# Varying an antibody against an Alteromonadales transcriptional regulator

The target is a transcriptional regulator from Alteromonadales, possibly a single domain of it: MSPEFKKCVAAAGGTQKQLAEKLGITEQAVGKWKNKKIPVMRSIEIERVLGIDRSILRPDIYHANKDVA

The starting antibody Fv, numbered sequentially along each chain: VH: EVQLLESGGDLIQPGGSLRLSCAASGVTLSNYAMSWVRQAPGKGLEWVSIIYINGSTRYADSVKGRFTISRDNSKNTLYLQMHSLRAEDTAVYYCARETISLSMDVWGKGTTVTVSS VL: DIVMTQSPSFLSASVGDRVTITCRASQGIYNILAWYQQKPGKAPKLLIQAASTLASGVPSRFSGSGSGTEFTLTISSLQPEDFATYYCQQLFSYPSTFGQGTKVEIK

Here is the predicted structure of the unmutated complex.
């Protein structure tokens, strides 16, 4: 279970079921994220619901494009 | 039926302050991310600010330090406190409910702010 | 900031015509794009979310497609009530930004 996924579960109340309920999706859909990166759309939805910055959930997307002077 | 109703828009001089309100009915505002979007006369739409379900906020650079978004859950009302108003802030201001599917699915009717000497 | 550029800016068409409006993002935004319709003196109305998903209550003549940087809104058979200005919006990155709009006039 990735550190990012653990952070989402903890913020939702400590269970995958609670995370699924807060996002309005099935527990099976949430469970797919345990072994994979959180989908980019879901990272933004999680930020809106739980307040976790999308760049924490997907640093490969939001930190990869550093400004070049 | 979900309805959003903005109020508090007025004619004001540059440097002035206004507080906009967005009263909600048929929905509990604290269950949704909520945004302010503005539209200058004859122009397109510009995102202004968002308040997340957890209360965290973000602002457009053009309004940072001058505008504050907030929410009063007991009154089911969203606010935009505006200070140091400029002519370029002249617009119709809409509040909008954001969905977890990344869209703005309910919009208010808008309230007009005019900043003119 | 991600710049959203719509084409065309203005469009005049007859009832029954197929209308296509394009929206281009200055960088990849996946499918994280919405389309809105705005009639004069009214608030915007959501048409399409996630590039291609039709919002509830929106007529099936409206459709959206695209991903990455290029997106289209299509009206398969233009109706008199479809005269309006159409906006795309990216919700991928801060600040969220809208296209400049496409005004559709009906002859």

All structures here are computer models, and their effects on binding are predicted, not measured.

## Candidate 1

Isoleucine goes in place of heavy Tyr52 (CDR-H2), and arginine in place of light Phe92 (CDR-L3). The tyrosine hydrogen-bonds to target Glu47 and lies against Arg48; the phenylalanine contacts target Val40, Ile61 and Tyr62.

Against the starting design, our first reference, this is a predicted loss. No reliable pose emerges, perhaps because both aromatic contacts disappear together.

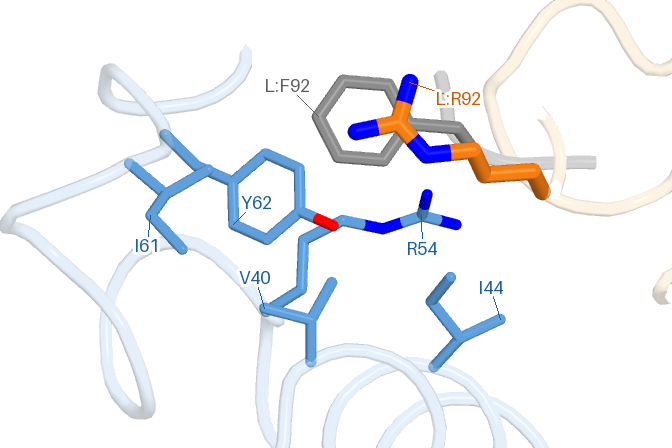
Arginine in place of light Phe92 near target Val40, Ile61 and Tyr62, with the old side chain gray, the new orange and the target blue. Dashes in these pictures mark polar contacts in a single prediction; only those that persist from model to model count as bonds in the text.

## Candidate 2

Glycine in place of heavy Asn54, which touches target Leu50, accompanies glutamate in place of heavy Leu102 (CDR-H3), which meets target Met41, Ile44 and Arg48.

The pair is predicted to weaken binding, and its placement is uncertain. Burying a charge beside methionine and isoleucine is plausibly costly.

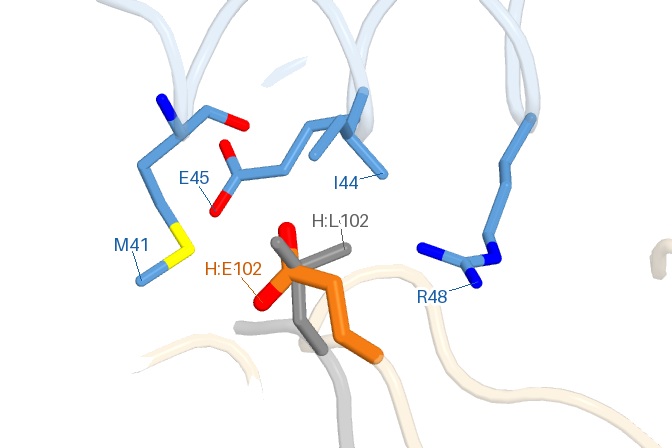
Glutamate in place of heavy Leu102, with target Met41, Ile44, Glu45 and Arg48.

## Candidate 3

Here lysine stands in place of heavy Tyr52, and tyrosine in place of heavy Arg58, which forms salt bridges with target Glu47 and Asp53.

A weaker binder is expected, again without a dependable pose. Lysine may be unable to make up for the missing ring and arginine.

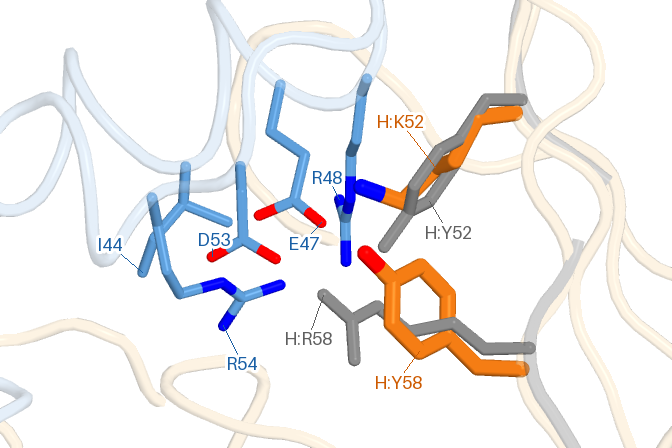
Lysine in place of heavy Tyr52 and tyrosine in place of heavy Arg58, overlaid on the earlier pose near target Glu47, Arg48 and Asp53.

## Candidate 4

This candidate has glycine in place of heavy Ile53 and methionine in place of light Tyr30 (CDR-L1). The isoleucine rests on target Arg48 and Val49, bonding backbone to backbone with Arg48; the tyrosine contacts target Val40 and Ile61.

The result is a predicted loss with unresolved geometry. Glycine removes packing and may loosen the loop, though either replacement could be responsible.

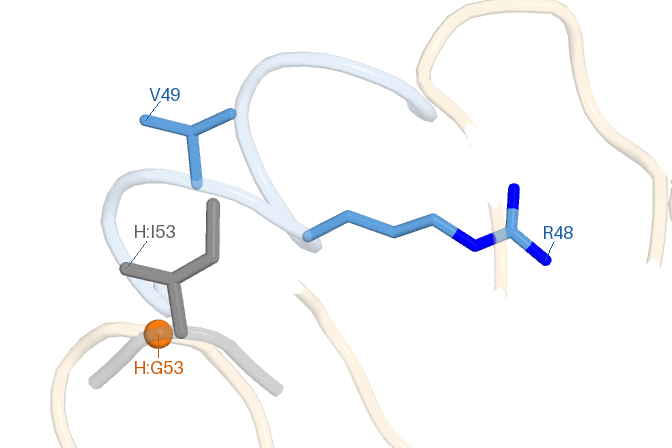
Glycine in place of heavy Ile53, with target Arg48 and Val49.

## Candidate 5

Aspartate goes in place of heavy Thr99, whose backbone hydrogen-bonds to target Arg48, and glycine in place of light Leu91, which grazes target Ile44, Arg48 and Arg54.

Predicted binding is about the same, so the reference stands. Asp99 keeps the backbone bond and Gly91 makes one to target Arg54, suggesting that neither original side chain is essential.

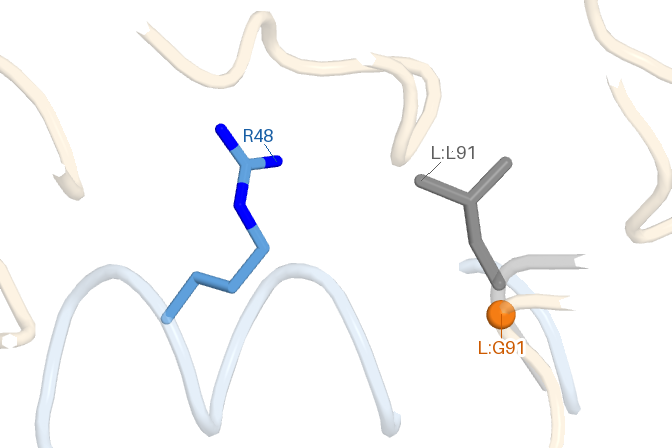
Glycine in place of light Leu91, with target Arg48.

## Candidate 6

CDR-L3 receives tryptophan in place of light Tyr94, which contacts and hydrogen-bonds to target Arg54, and leucine in place of light Pro95, which has no lasting target contact.

This is a large predicted gain and becomes the reference. Trp94 lies against target Asp67, and its backbone bonds to target Arg48, while heavy Thr99 loses its bond to that arginine. Leu95 still makes no steady contact. The larger ring and the removal of proline may together reseat the loop, but their contributions cannot be separated.

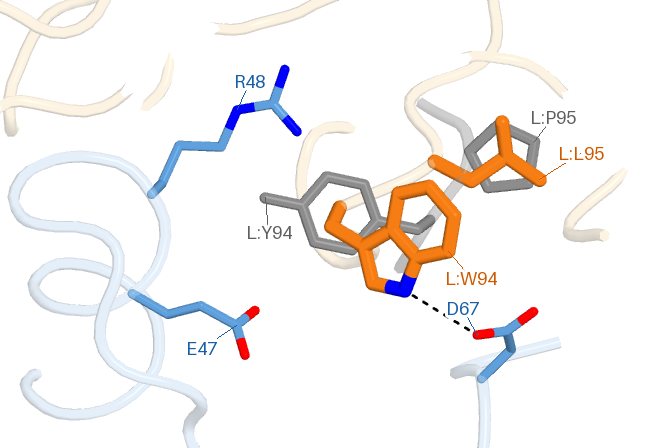
Tryptophan in place of light Tyr94 and leucine in place of light Pro95, with the old binder overlaid on the new pose near target Glu47, Arg48 and Asp67.

## Candidate 7

Glutamate in place of heavy Ser30, which sits clear of the target, joins glutamine in place of heavy Ile50, which brushes target Arg48.

Predicted binding hardly moves, and neither is kept. Both residues remain peripheral, which probably explains the tolerance.

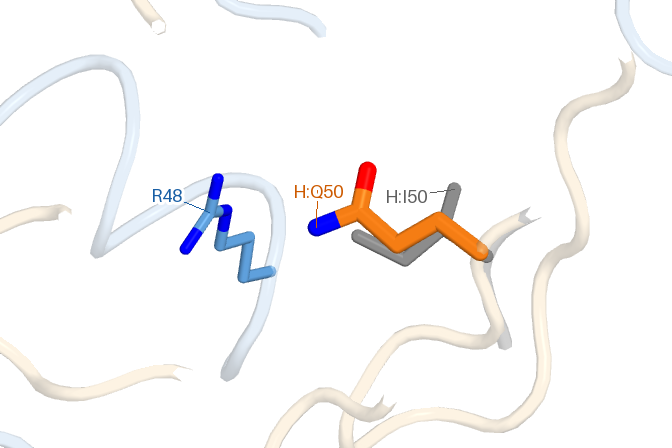
Glutamine in place of heavy Ile50, with the old binder overlaid on the new pose beside target Arg48.

## Candidate 8

Tryptophan goes in place of heavy Tyr52, now lying across target Glu47, Arg48, Leu50 and Gly51. Phenylalanine goes in place of light Gln27, which has no steady partner.

This is expected to be a weaker binder. Trp52 hydrogen-bonds to the backbone of target Glu47 and Arg48, while Phe27 only skims target Asp67. The contacts do not explain the loss.

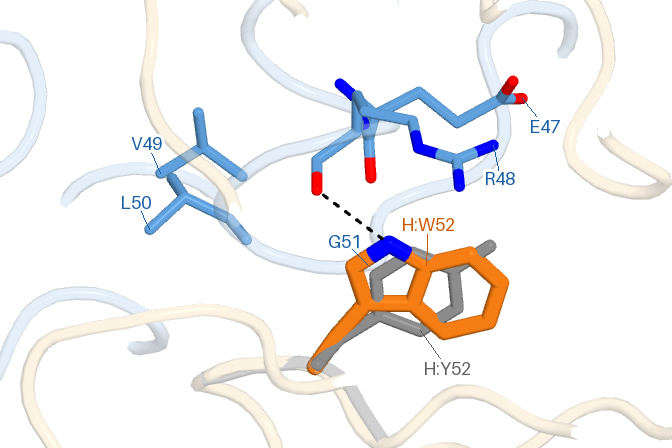
Tryptophan in place of heavy Tyr52, with target Glu47 through Gly51.

## Candidate 9

The sole replacement is leucine in place of heavy Tyr52, whose ring spans the end of a target helix.

Binding is predicted to weaken. Leucine still touches target Glu47 and Arg48 but no longer Leu50 or Gly51, suggesting that tyrosine's reach and flat shape matter.

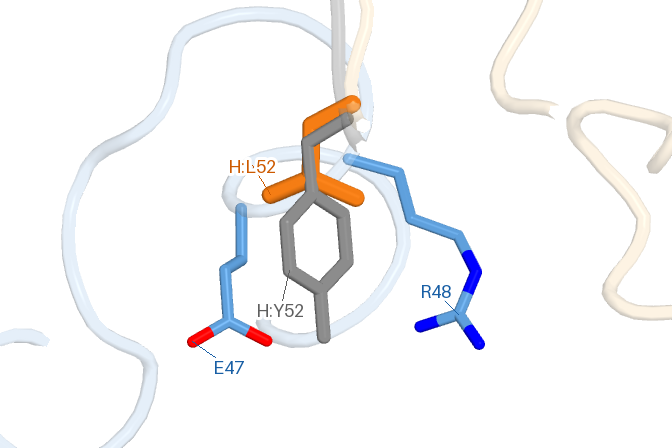
Leucine in place of heavy Tyr52, with the old binder overlaid on the new pose near target Glu47 and Arg48.

## Candidate 10

Tyrosine in place of heavy Ser35 comes with threonine in place of heavy Ile50. Both original residues lightly touch target Arg48.

A large predicted loss follows. Tyr35 hydrogen-bonds to that arginine, but Thr50 loses contact and heavy Tyr52 leaves target Glu47. The bulky new ring may crowd the site.

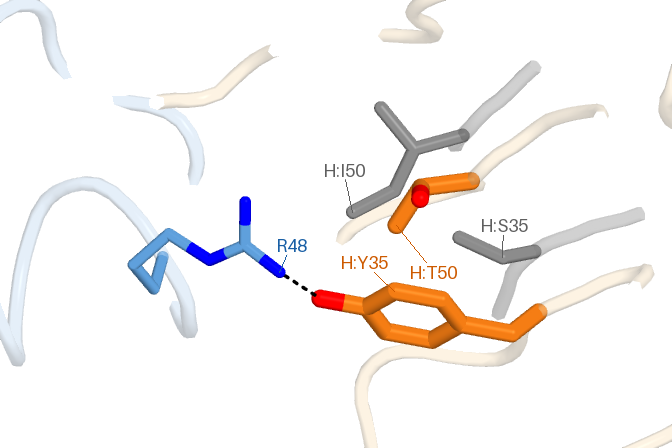
Tyrosine in place of heavy Ser35 and threonine in place of heavy Ile50, with target Arg48.

## Candidate 11

Phenylalanine stands in place of heavy Ile50, at the fringe of target Arg48, and glycine in place of light Ser93, whose backbone bonds to that arginine.

The combination is predicted to weaken binding. Phe50 adds little contact, and Gly93 bonds to target Arg54 instead. Heavy Arg58 also comes close to Arg54, where like charges may repel.

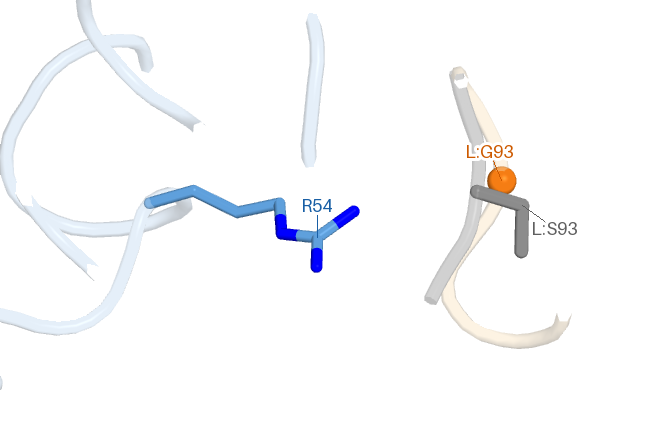
Glycine in place of light Ser93, with the old binder overlaid on the new pose beside target Arg54.

## Candidate 12

Tryptophan in place of heavy Tyr52 returns, alongside tyrosine in place of light Phe92. The phenylalanine now contacts target Ile44, and its backbone bonds to target Arg54.

The outcome is a predicted loss, although Tyr92 adds a hydrogen bond to Arg54 and Trp52 again bonds to the target backbone. Shared with candidate 8, the tryptophan is the likelier cause, perhaps through its bulk.

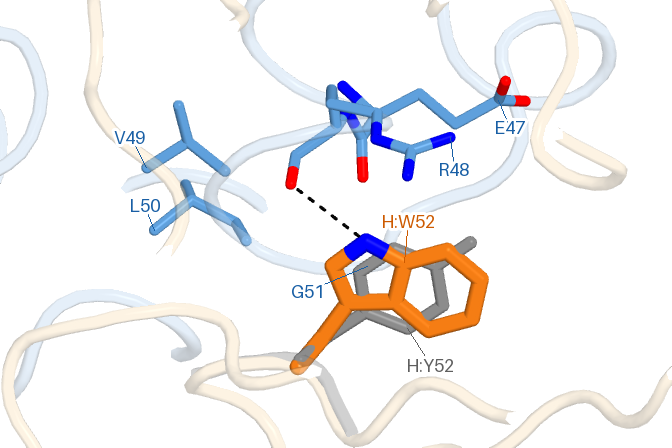
Tryptophan in place of heavy Tyr52, beside target Glu47 through Gly51.

## Candidate 13

Glutamate goes in place of light Gln27, which lacks a persistent target contact.

Predicted binding is essentially unchanged, and the reference stays. Glu27 finds no partner either, so its charge probably matters little.

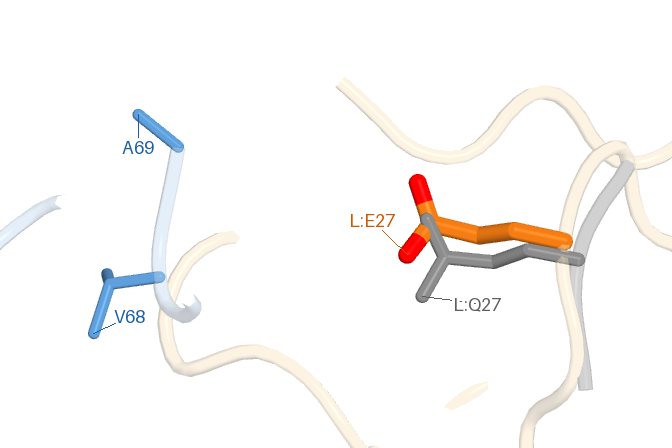
Glutamate in place of light Gln27, with target Val68 and Ala69.

## Candidate 14

This time valine stands in place of light Phe92, the neighbor of target Ile44 and Arg54.

It is expected to be a stronger binder and becomes the reference. Valine keeps the backbone bond to Arg54 but loses the packing against Ile44. A compact side chain may let the loop settle better, though the contacts do not show this.

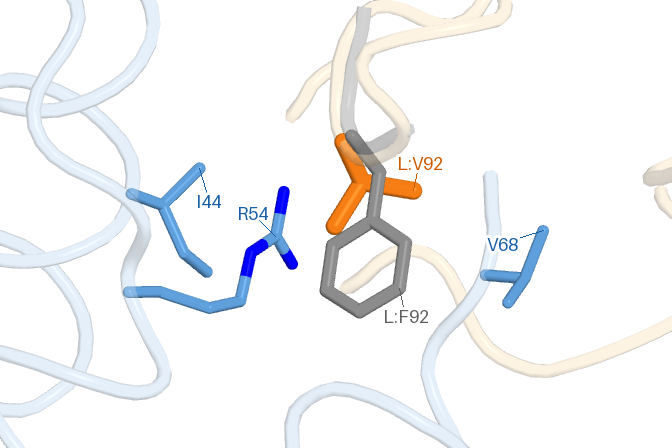
Valine in place of light Phe92, with target Ile44, Arg54 and Val68.

## Candidate 15

Leucine goes in place of heavy Ile100, which contacts target Leu23, Glu45 and Val49. Lysine goes in place of light Trp94, whose backbone bonds to target Arg48.

The predicted loss is large. Leu100 exchanges target Glu45 for Lys22, and Lys94 gains a salt bridge to target Asp53 but drops the Arg48 bond. Losing tryptophan is a plausible cause, though it is not isolated.

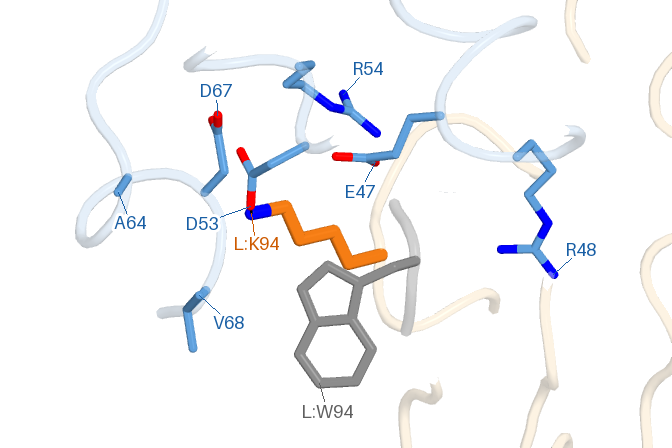
Lysine in place of light Trp94, with target Glu47, Arg48, Asp53 and Asp67.

## Candidate 16

Serine in place of heavy Thr99, which grazes target Val49, accompanies phenylalanine in place of light Val92, backbone-bonded to target Arg54.

Predicted binding stays roughly level, and the reference is retained. The pose shifts: Phe92 regains target Val40, Ile61 and Tyr62, while heavy Tyr52 leaves target Leu50 and Gly51. These changes may cancel, so valine's advantage appears to depend on context.

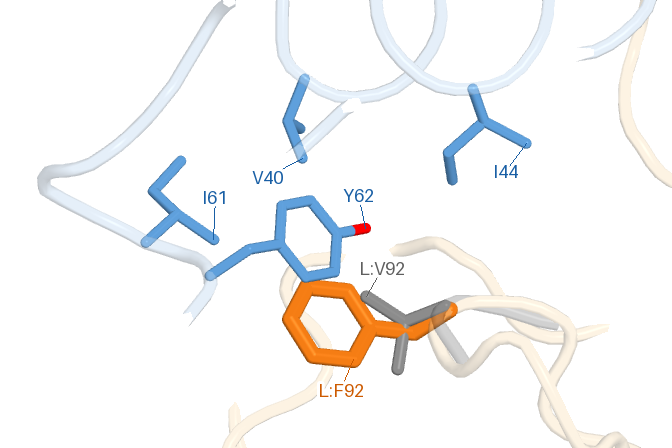
Phenylalanine in place of light Val92, with the old binder overlaid on the new pose near target Val40, Ile44, Ile61 and Tyr62.

## Candidate 17

Valine goes in place of heavy Ile53, now against target Lys22, Val49 and Leu50. Asparagine goes in place of heavy Ile100, beside target Leu23, Glu45 and Val49.

Together they are predicted to strengthen binding, and both are kept. Val53 preserves isoleucine's contacts, including a backbone bond with Val49. Asn100 still touches Leu23 and hydrogen-bonds to the backbone of target Lys22. That bond may help, but neither replacement is tested alone.

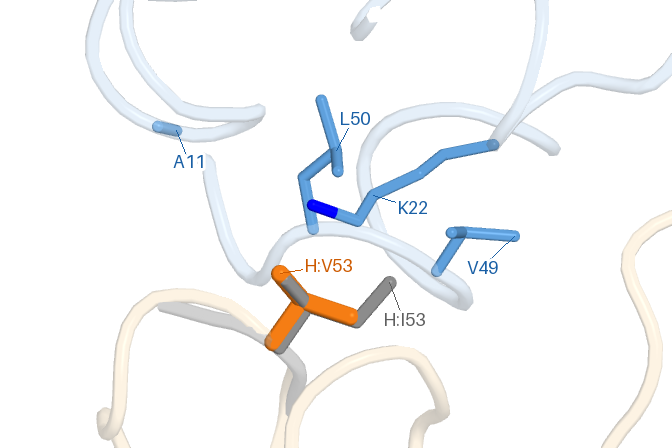
Valine in place of heavy Ile53, with target Ala11, Lys22, Val49 and Leu50.

## The resulting design

Candidate 17 is best overall, with a confidently modelled interface and a large predicted gain over the start. It carries heavy Val53 and Asn100, and light Val92, Trp94 and Leu95: VH: EVQLLESGGDLIQPGGSLRLSCAASGVTLSNYAMSWVRQAPGKGLEWVSIIYVNGSTRYADSVKGRFTISRDNSKNTLYLQMHSLRAEDTAVYYCARETNSLSMDVWGKGTTVTVSS VL: DIVMTQSPSFLSASVGDRVTITCRASQGIYNILAWYQQKPGKAPKLLIQAASTLASGVPSRFSGSGSGTEFTLTISSLQPEDFATYYCQQLVSWLSTFGQGTKVEIK

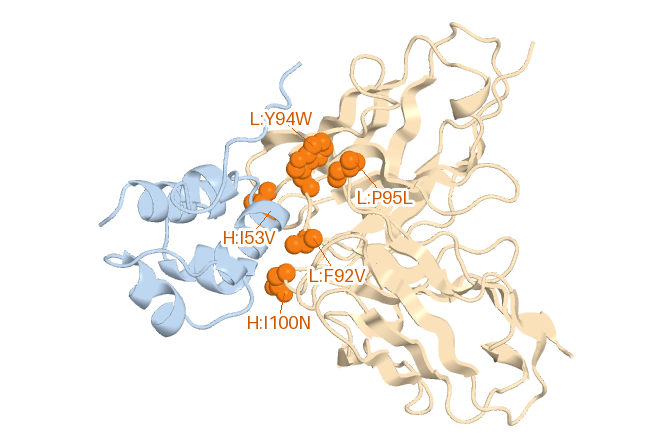
The final complex, with the target pale blue, the binder pale orange and side chains that differ from the start as orange spheres.

## What this target wants from a binder

The predictions favor surrounding target Arg48 with a salt bridge from heavy Glu98, packing from heavy Ile50, Tyr52 and Leu102, and backbone bonds from light Ser93 and Trp94. Heavy position 52 appears to need tyrosine, since every alternative tried accompanies a predicted loss.

Nearby, compact hydrophobic heavy Val53 suits target Val49 and Leu50, while polar heavy Asn54, Ser56 and Asn100 meet the target backbone. Heavy Arg58 and Lys64 supply positive charge to the acidic patch of target Asp53 and Asp67. Light Tyr30 and Ile32 cover hydrophobic target Met41 and Ile44. In CDR-L3, the models favor tryptophan at 94 paired with leucine at 95 and, in this pose, valine at 92.

On the less certain evidence of paired replacements, the predictions argue against bulk at heavy 35, negative charge at heavy 102, lysine at light 94, and glycine at heavy 53, heavy 54 or light 93. An added hydrogen bond or salt bridge does not by itself ensure a predicted gain.